# Antibody variants against a major tropism determinant domain protein

The target was a major tropism determinant N-terminal domain-containing protein from Caudoviricetes.

Target sequence: MAYFAKVENGIVTEVIRAEQDFIDAGYVGDPSLWVQTSYNTRGNVHYAPQPENPPFTPDGGIALRGNFAGVGHTYDKENDVFYQPRPNDLNNVPCESWELSKETWLWTCPIPAPKSEGNWGWDEQKQEWVNVNV

Starting antibody Fv, numbered sequentially along each chain: VH: EVQLVQSGAEVKKPGSSVKVSCKASGYTIYELNTHWVRQAPGQGLEWIGEIFAENNIIKYNQKFKDRATLTVDKSTSTAYMELSSLRSEDTAVYYCAREMNDSDVVAFDVWGQGTLVTVSS VL: DIQMTQSPSSVSASVGDRVTITCKASQSIYDYLAWYQQKPGKSPKLLIYKGGNLQSGVPSRFSDSGSGTDFTLTISSLQPEDFATYFCQQDLEEPLTFGGGTKVEIK

The predicted pose of the binder on its target:
């Protein structure tokens, strides 16, 4: 059993668990639309399938296609990776200052999030992290 | 210590809605798949749906797809299940549960304490 | 939908007894099966997951066997803390479905 993403015009429209044979037999439509994705994969790192609790442990496994796919994610066929859409900030404003890392295929804020305890949200207009705990 | 703590018991009238919360501590709720399961008095378990908020994967048992809404508030590490158009047969204990961190296994290694929802006229 | 049928619905047993509980799937689920224990007023507790793997902290007196459609949970020597209701769950396909439960009672 593995995860497969249905890709239509470069966008993931569905993610399912299935056997490859089920996909190949056409039970979910055109097999060529389905691209395998790796569940325990984030930021070009594969994690151990059975950590009891966070933080999860890298296991040196194959980080297939960079990130686990989600609905609305991009499949970049040229680089053979999945990545999320550009995130919005705490005020639902697109994070235009963030760049997609080609090492991790994650959106990278130009200013690192604070390491101190708190629930930090990005403010794109102010270009700063705001502690949203009140 | 990893736990899921749910909101308290609710008594509702038919036709209304209920929203049950499920707060994770000891881990971040959107990093793992969260399921909702209910148990009517003296009955077995019935799967409502799942949400993997990090990847925007939300799936419902077809029985509930028109009435159930699963959401996650990432800022508070809290999952929510809302069930609308309540009927007497919706009287049950509602559980949130964490899926094991294994792509080949859908089993629930952490459960909330349950929320009794009673629907009566 | 895959229907899960458990038998017996209840069993009366003494401490030290070997107890077996069966679970039957309406179609092959290969080894995609989990077992839970639930005590009155408590949430379910995972015992065994896919492939007969024992969850951490669960005593070795619990085991399962079977594949395809027919599965058996065994408690090799029943202990006082094992009096509970037991459920199977298939995790092959959605909707996820559970057996109706087997109550293990003191004789």
């Amino acid at each position: 059993m593995a995860y497969f993403a249905k890709v239509e015009n470069g966008i993931v429209t569905e993610v399912i668990r299935a056997e490859q044979d089920f996909i190949d037999a056409g039970y979910v439509g055109d097999p060529s639309l389905w691209v395998q994705t790796s569940y325990n994969t984030r930021g070009n790192v594969h994690y151990a399938p059975q950590p009891e609790n966070p933080p999860f442990t890298p296991d040196g496994g194959i980080a297939l296609r960079g990130n686990f796919a989600g609905v609305g994610h991009t499949y970049d066929k040229e680089n053979d990776v999945f990545y999320q859409p550009r995130p919005n900030d705490l005020n639902n404003v697109p994070c235009e200052s963030w760049e997609l890392s080609k090492e991790t295929w994650l959106w990278t804020c130009p200013i690192p999030a604070p390491k101190s305890e708190g629930n930090w949200g990005w403010d794109e207009q102010k270009q700063e992290w705001v502690n949203v705990n009140v | 210590e990893v736990q899921l703590v749910q909101s308290g018991a609710e008594v509702k009238k038919p036709g209304s809605s209920v929203k049950v919360s499920c707060k994770a501590s000891g881990y971040t709720i959107y990093e793992l798949n969260t399921h909702w399961v209910r148990q009517a008095p003296g009955q077995g378990l019935e799967w409502i749906g799942e949400i993997f908020a990090e990847n925007n994967i939300i799936k419902y048992n077809q029985k509930f797809k028109d009435r159930a809404t699963l959401t996650v508030d990432k800022s508070t590490s809290t999952a929510y299940m809302e069930l609308s158009s309540l009927r007497s047969e919706d009287t049950a204990v509602y559980y949130c549960a964490r899926e094991m961190n294994d792509s080949d296994v859908v089993a629930f290694d952490v459960w909330g304490q349950g929320t009794l929802v009673t629907v009566s006229s | 939908d895959i229907q899960m049928t458990q038998s017996p619905s209840s069993v009366s047993a003494s401490v030290g007894d070997r107890v077996t509980i069966t679970c039957k799937a309406s179609q092959s689920i290969y080894d995609y099966l989990a077992w839970y224990q639930q005590k009155p007023g408590k949430s379910p507790k995972l015992l065994i997951y896919k492939g007969g793997n024992l969850q951490s902290g669960v005593p070795s007196r619990f085991s399962d066997s079977g594949s395809g459609t027919d599965f058996t949970l065994t408690i090799s020597s029943l202990q006082p803390e094992d009096f509970a209701t037991y459920f199977c769950q298939q995790d092959l396909e959605e909707p996820l479905t559970f057996g109706g439960g087997t109550k293990v009672e003191i004789k």

All structures and binding effects described here were computed, not observed in experiments.

Candidate 1. The edit heavy N101R, in CDR-H3, replaced an asparagine that rested against target Phe56. The candidate scored above the starting design and became the reference, the design on which further edits were made. Arginine kept the Phe56 contact, reached target Tyr47 and hydrogen-bonded to the backbone of target Ala48. Its longer side chain probably helped by covering more of this aromatic surface.

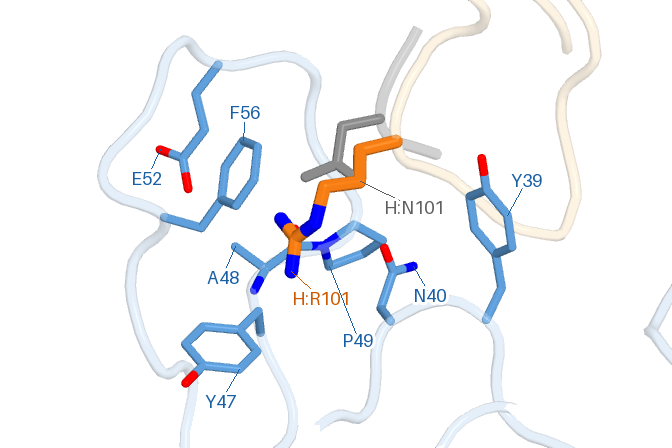
Heavy N101R is shown with the old side chain in gray, the new one in orange, and target residues including Tyr47, Ala48 and Phe56 in blue. These views use one predicted model apiece and draw its polar contacts as dashes; the text follows the consensus of the predictions, so the two can differ.

Candidate 2. In CDR-H1, heavy N33F changed an asparagine that only grazed target Tyr39. Predicted binding was stronger, and the edit was carried forward. The new ring packed against target Tyr3, Tyr39 and Phe68, while its backbone hydrogen-bonded to Tyr39. A large nonpolar ring likely filled this aromatic cluster better than a small polar amide could.

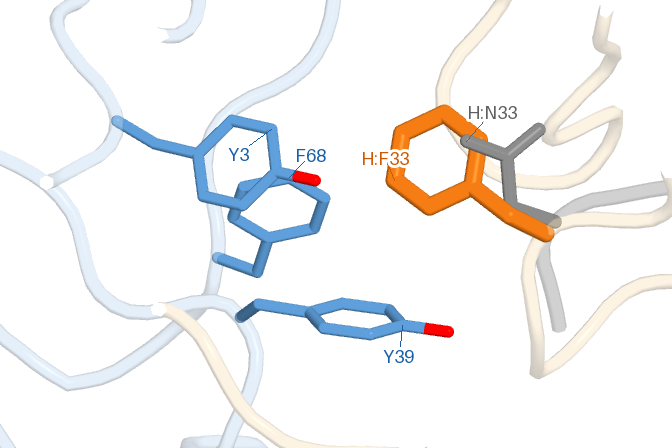
Heavy N33F is shown with target Tyr3, Tyr39 and Phe68.

Candidate 3. Heavy F52Y added a hydroxyl to a CDR-H2 ring that lay against target Tyr39 and Phe68. The edit was predicted to be neutral, so the reference stood. Tyrosine touched the same residues and made no hydrogen bond to the target, suggesting that the hydroxyl had little to offer here.

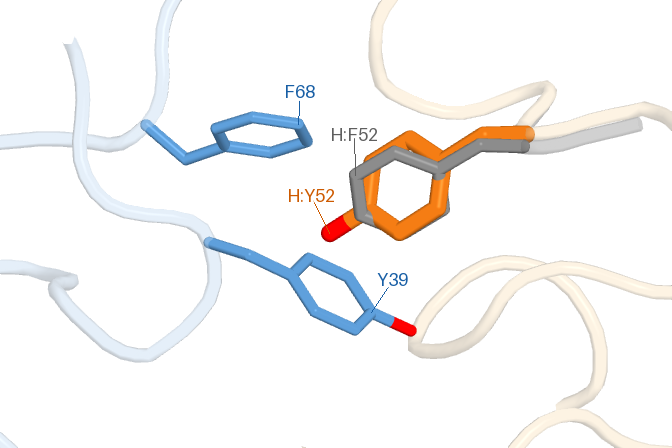
Heavy F52Y is shown beside target Tyr39 and Phe68.

Candidate 4. Heavy R101P removed the CDR-H3 arginine, which in the current reference packed against target Tyr39, Tyr47 and Gln50 and used its backbone to hydrogen-bond with target Asn40 and Gln50. The candidate scored about level with the reference, and arginine stayed. Proline sat against target Gln50 and Pro51, and the antibody shifted on the target. Salt bridges formed from heavy Lys59 to target Glu14 and from heavy Glu99 to target Arg17, while that from heavy Glu54 to target Arg42 broke. Arginine was thus replaceable, perhaps because the shifted arrangement made up for its contacts.

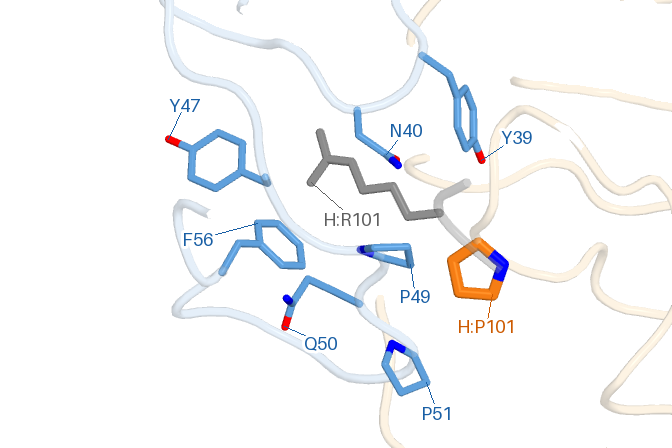
Heavy R101P is shown with target Tyr39, Asn40, Tyr47, Gln50 and Pro51.

Candidate 5. The CDR-H2 edit heavy K59I replaced a lysine that hydrogen-bonded to the backbone of target Val15. Predicted binding was much weaker, and the edit was dropped. Isoleucine only brushed target Val15 and Ile16, and hydrogen bonds elsewhere were lost, including that between heavy Glu54 and target Gln84. The likely problem was that a short, branched hydrocarbon has neither lysine's reach nor an amino group to offer a backbone carbonyl.

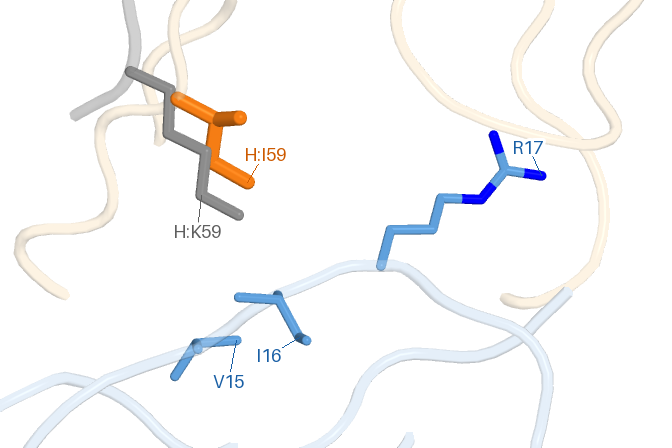
Heavy K59I is shown near target Val15, Ile16 and Arg17.

Candidate 6. Heavy D109Y, in CDR-H3, exchanged an aspartate that made only glancing contact with target Gln50 and Pro51. This candidate scored far above the reference and took its place. Tyrosine packed against target Glu52 and hydrogen-bonded to its backbone, as did heavy Arg98 through a regained hydrogen bond. The gain may have combined better reach with the removal of a negative charge near the target glutamate.

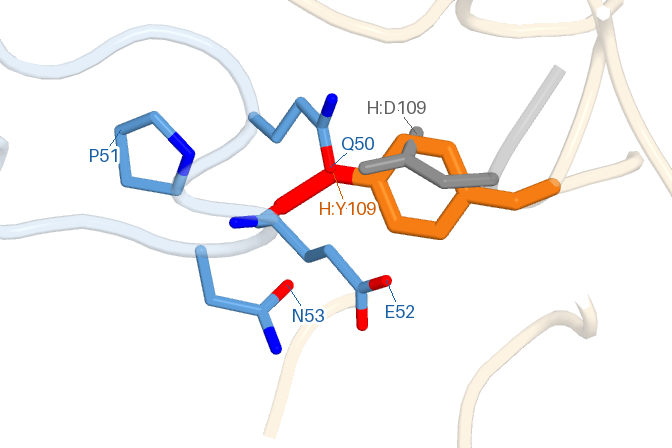
Heavy D109Y is shown along target Gln50, Pro51, Glu52 and Asn53.

Candidate 7. Heavy N55L altered a CDR-H2 asparagine that hydrogen-bonded to the backbones of target Phe68 and Ala69 and lay against Ala69 and Gly70. Predicted binding was essentially unchanged, and asparagine was retained. Leucine packed against target Phe68 and Gly70 and preserved a main-chain hydrogen bond with target Val71. Nonpolar contact apparently compensated for the missing side-chain hydrogen bonds.

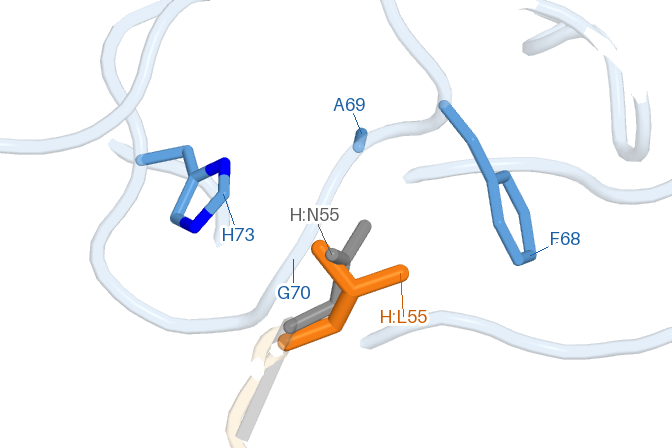
Heavy N55L is shown with target Phe68, Ala69 and Gly70.

Candidate 8. Heavy F52I took away the CDR-H2 ring that contacted target Tyr39 and Phe68. The edit was predicted to be neutral and was not kept. Isoleucine held only the Phe68 contact, while heavy Glu31 gained a salt bridge to target Arg42. Taken with the tyrosine variant, this suggested that hydrophobic bulk sufficed here without a ring.

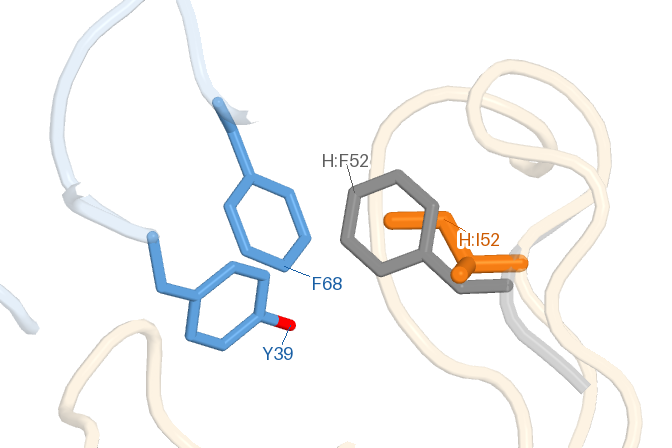
Heavy F52I is shown beside target Tyr39 and Phe68.

Candidate 9. In CDR-L2, light S56R replaced a serine that scarcely reached target Glu52. The candidate scored on a par with the reference, which remained in place. Arginine did form a salt bridge with that glutamate. Such pairs often bring little net benefit because both charges are already well solvated by water, which may have been the case here.

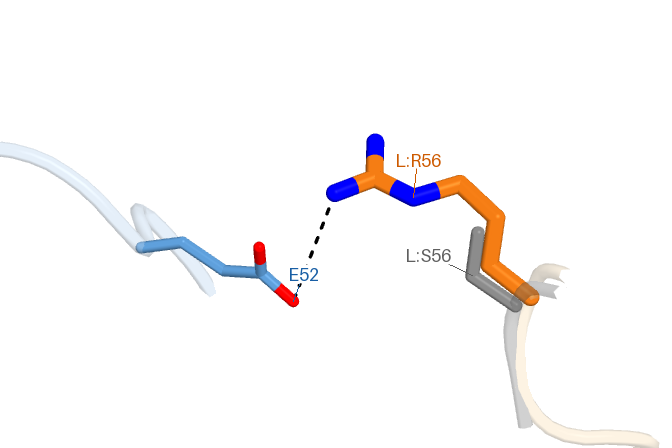
Light S56R is shown with target Glu52.

Candidate 10. Light Y49L changed a framework tyrosine that had no consistent contact with the target. Predicted binding stayed about the same, and the edit was set aside. Leucine made no lasting contact either, so the position probably contributed little to the interface.

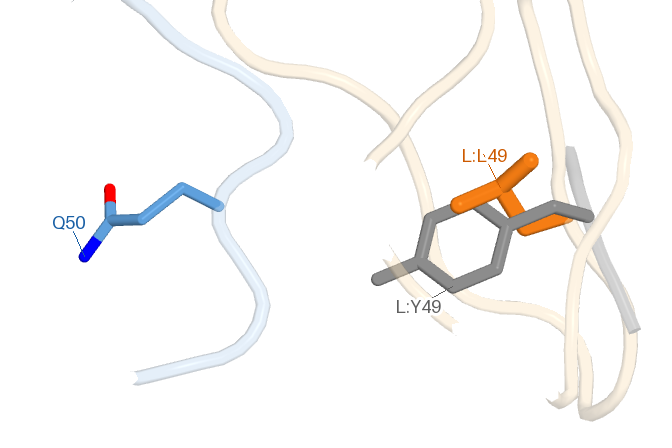
Light Y49L is shown with target Gln50.

Candidate 11. Heavy K59L substituted leucine for the CDR-H2 lysine that bonded to the backbone of target Val15. The edit was predicted to be deleterious, and lysine stayed. Leucine made only marginal contact with Val15, and CDR-H3 lost hydrogen bonds to target Met1, Arg17 and Glu52. As with isoleucine, the simplest explanation was the loss of a long hydrogen-bond donor.

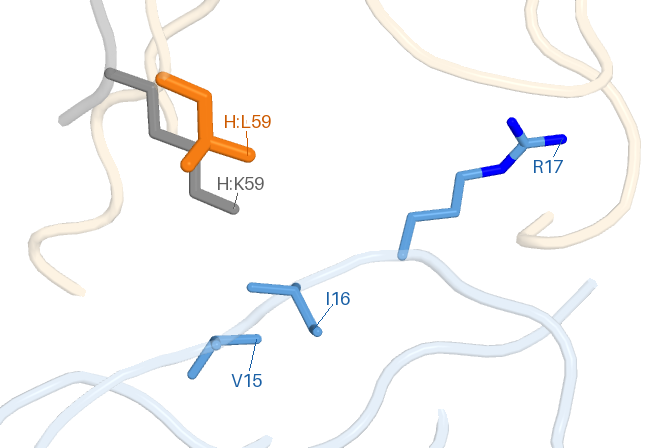
Heavy K59L is shown near target Val15, Ile16 and Arg17.

Candidate 12. Heavy Y27F removed the hydroxyl from a CDR-H1 tyrosine that leaned on target Pro54. The candidate scored about the same as the reference and was not adopted. Phenylalanine met the proline too, which implied that the ring alone could supply this contact.

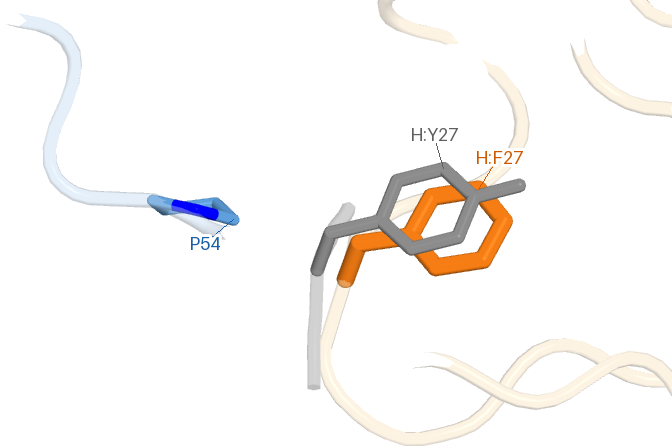
Heavy Y27F is shown beside target Pro54.

Candidate 13. Heavy S103D changed a CDR-H3 serine that touched target Tyr3 and hydrogen-bonded to the backbone of target Met1. It was predicted to be neutral, leaving the reference as it was. Aspartate instead hydrogen-bonded to target Ser38 and the backbone of target Tyr39, while its own backbone kept a bond to target Arg17 and added one to Asn40. This looked like an even trade between polar partners.

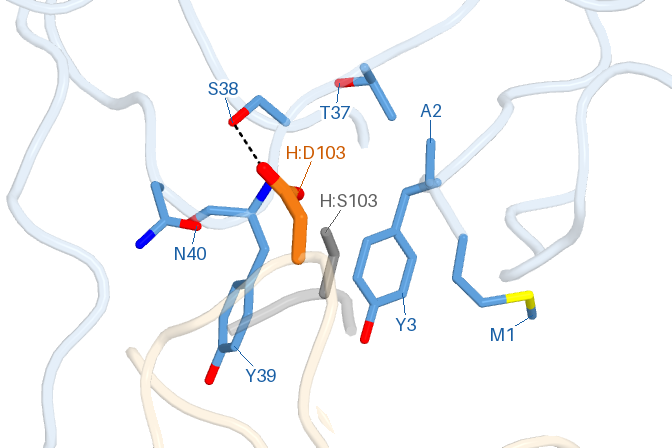
Heavy S103D is shown among target Met1, Tyr3, Ser38, Tyr39 and Asn40.

Candidate 14. In CDR-L3, light D91W replaced an aspartate whose backbone hydrogen-bonded to target Arg17. Predicted binding was comparable to that of the reference, and the edit was not carried forward. Tryptophan kept the backbone bond but added no packing of its own, and contacts elsewhere were both gained and lost. A contact made through the main chain probably explained the tolerance for so different a side chain.

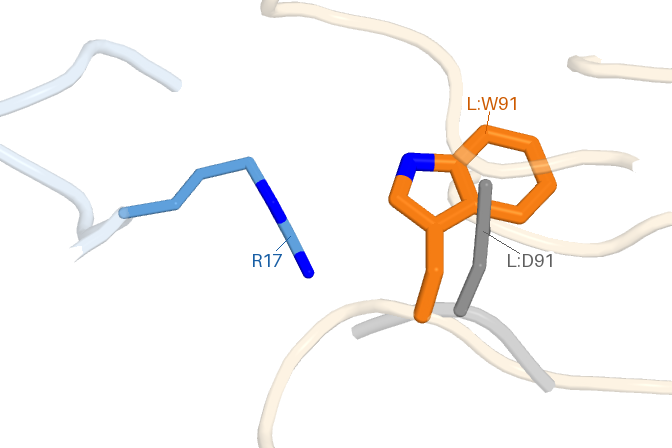
Light D91W is shown with target Arg17.

The best design overall was candidate 6, which carried heavy N33F/N101R/D109Y. It scored far above the starting design, and its interface was predicted with confidence.

Final sequence: VH: EVQLVQSGAEVKKPGSSVKVSCKASGYTIYELFTHWVRQAPGQGLEWIGEIFAENNIIKYNQKFKDRATLTVDKSTSTAYMELSSLRSEDTAVYYCAREMRDSDVVAFYVWGQGTLVTVSS VL: DIQMTQSPSSVSASVGDRVTITCKASQSIYDYLAWYQQKPGKSPKLLIYKGGNLQSGVPSRFSDSGSGTDFTLTISSLQPEDFATYFCQQDLEEPLTFGGGTKVEIK

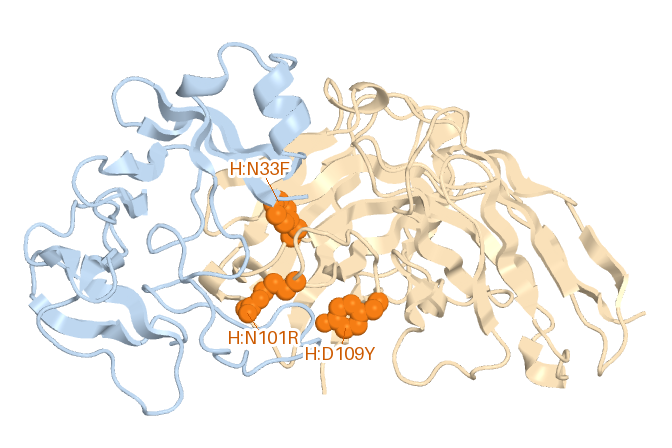
The whole final complex is shown with the target in pale blue, the antibody in pale orange, and the side chains that differ from the start as orange spheres.

For this target, the predictions favored an interface carried mainly by the heavy chain. They preferred an aromatic ring at heavy position 33, against target Tyr3, Tyr39 and Phe68, and tyrosine over aspartate at heavy position 109, beside target Glu52. That tyrosine gave the largest predicted gain, although its hydrogen bond disappeared in some neutral candidates and so was unlikely to be the whole reason. At heavy position 101, arginine scored above asparagine, and proline later matched arginine in a shifted arrangement.

The edits to avoid were aliphatic replacements of heavy Lys59, where the predictions favored a long side chain able to donate a hydrogen bond to the backbone of target Val15. Heavy position 52 accepted each bulky, largely hydrophobic residue tried, and heavy position 27 took either ring. The alternatives at heavy positions 55 and 103 and light positions 49, 56 and 91 were tolerated without predicted benefit, even when one added a salt bridge. Overall, the predictions favored keeping heavy Lys59 and placing larger side chains where small polar ones in CDR-H1 and CDR-H3 had made only limited contact with the target.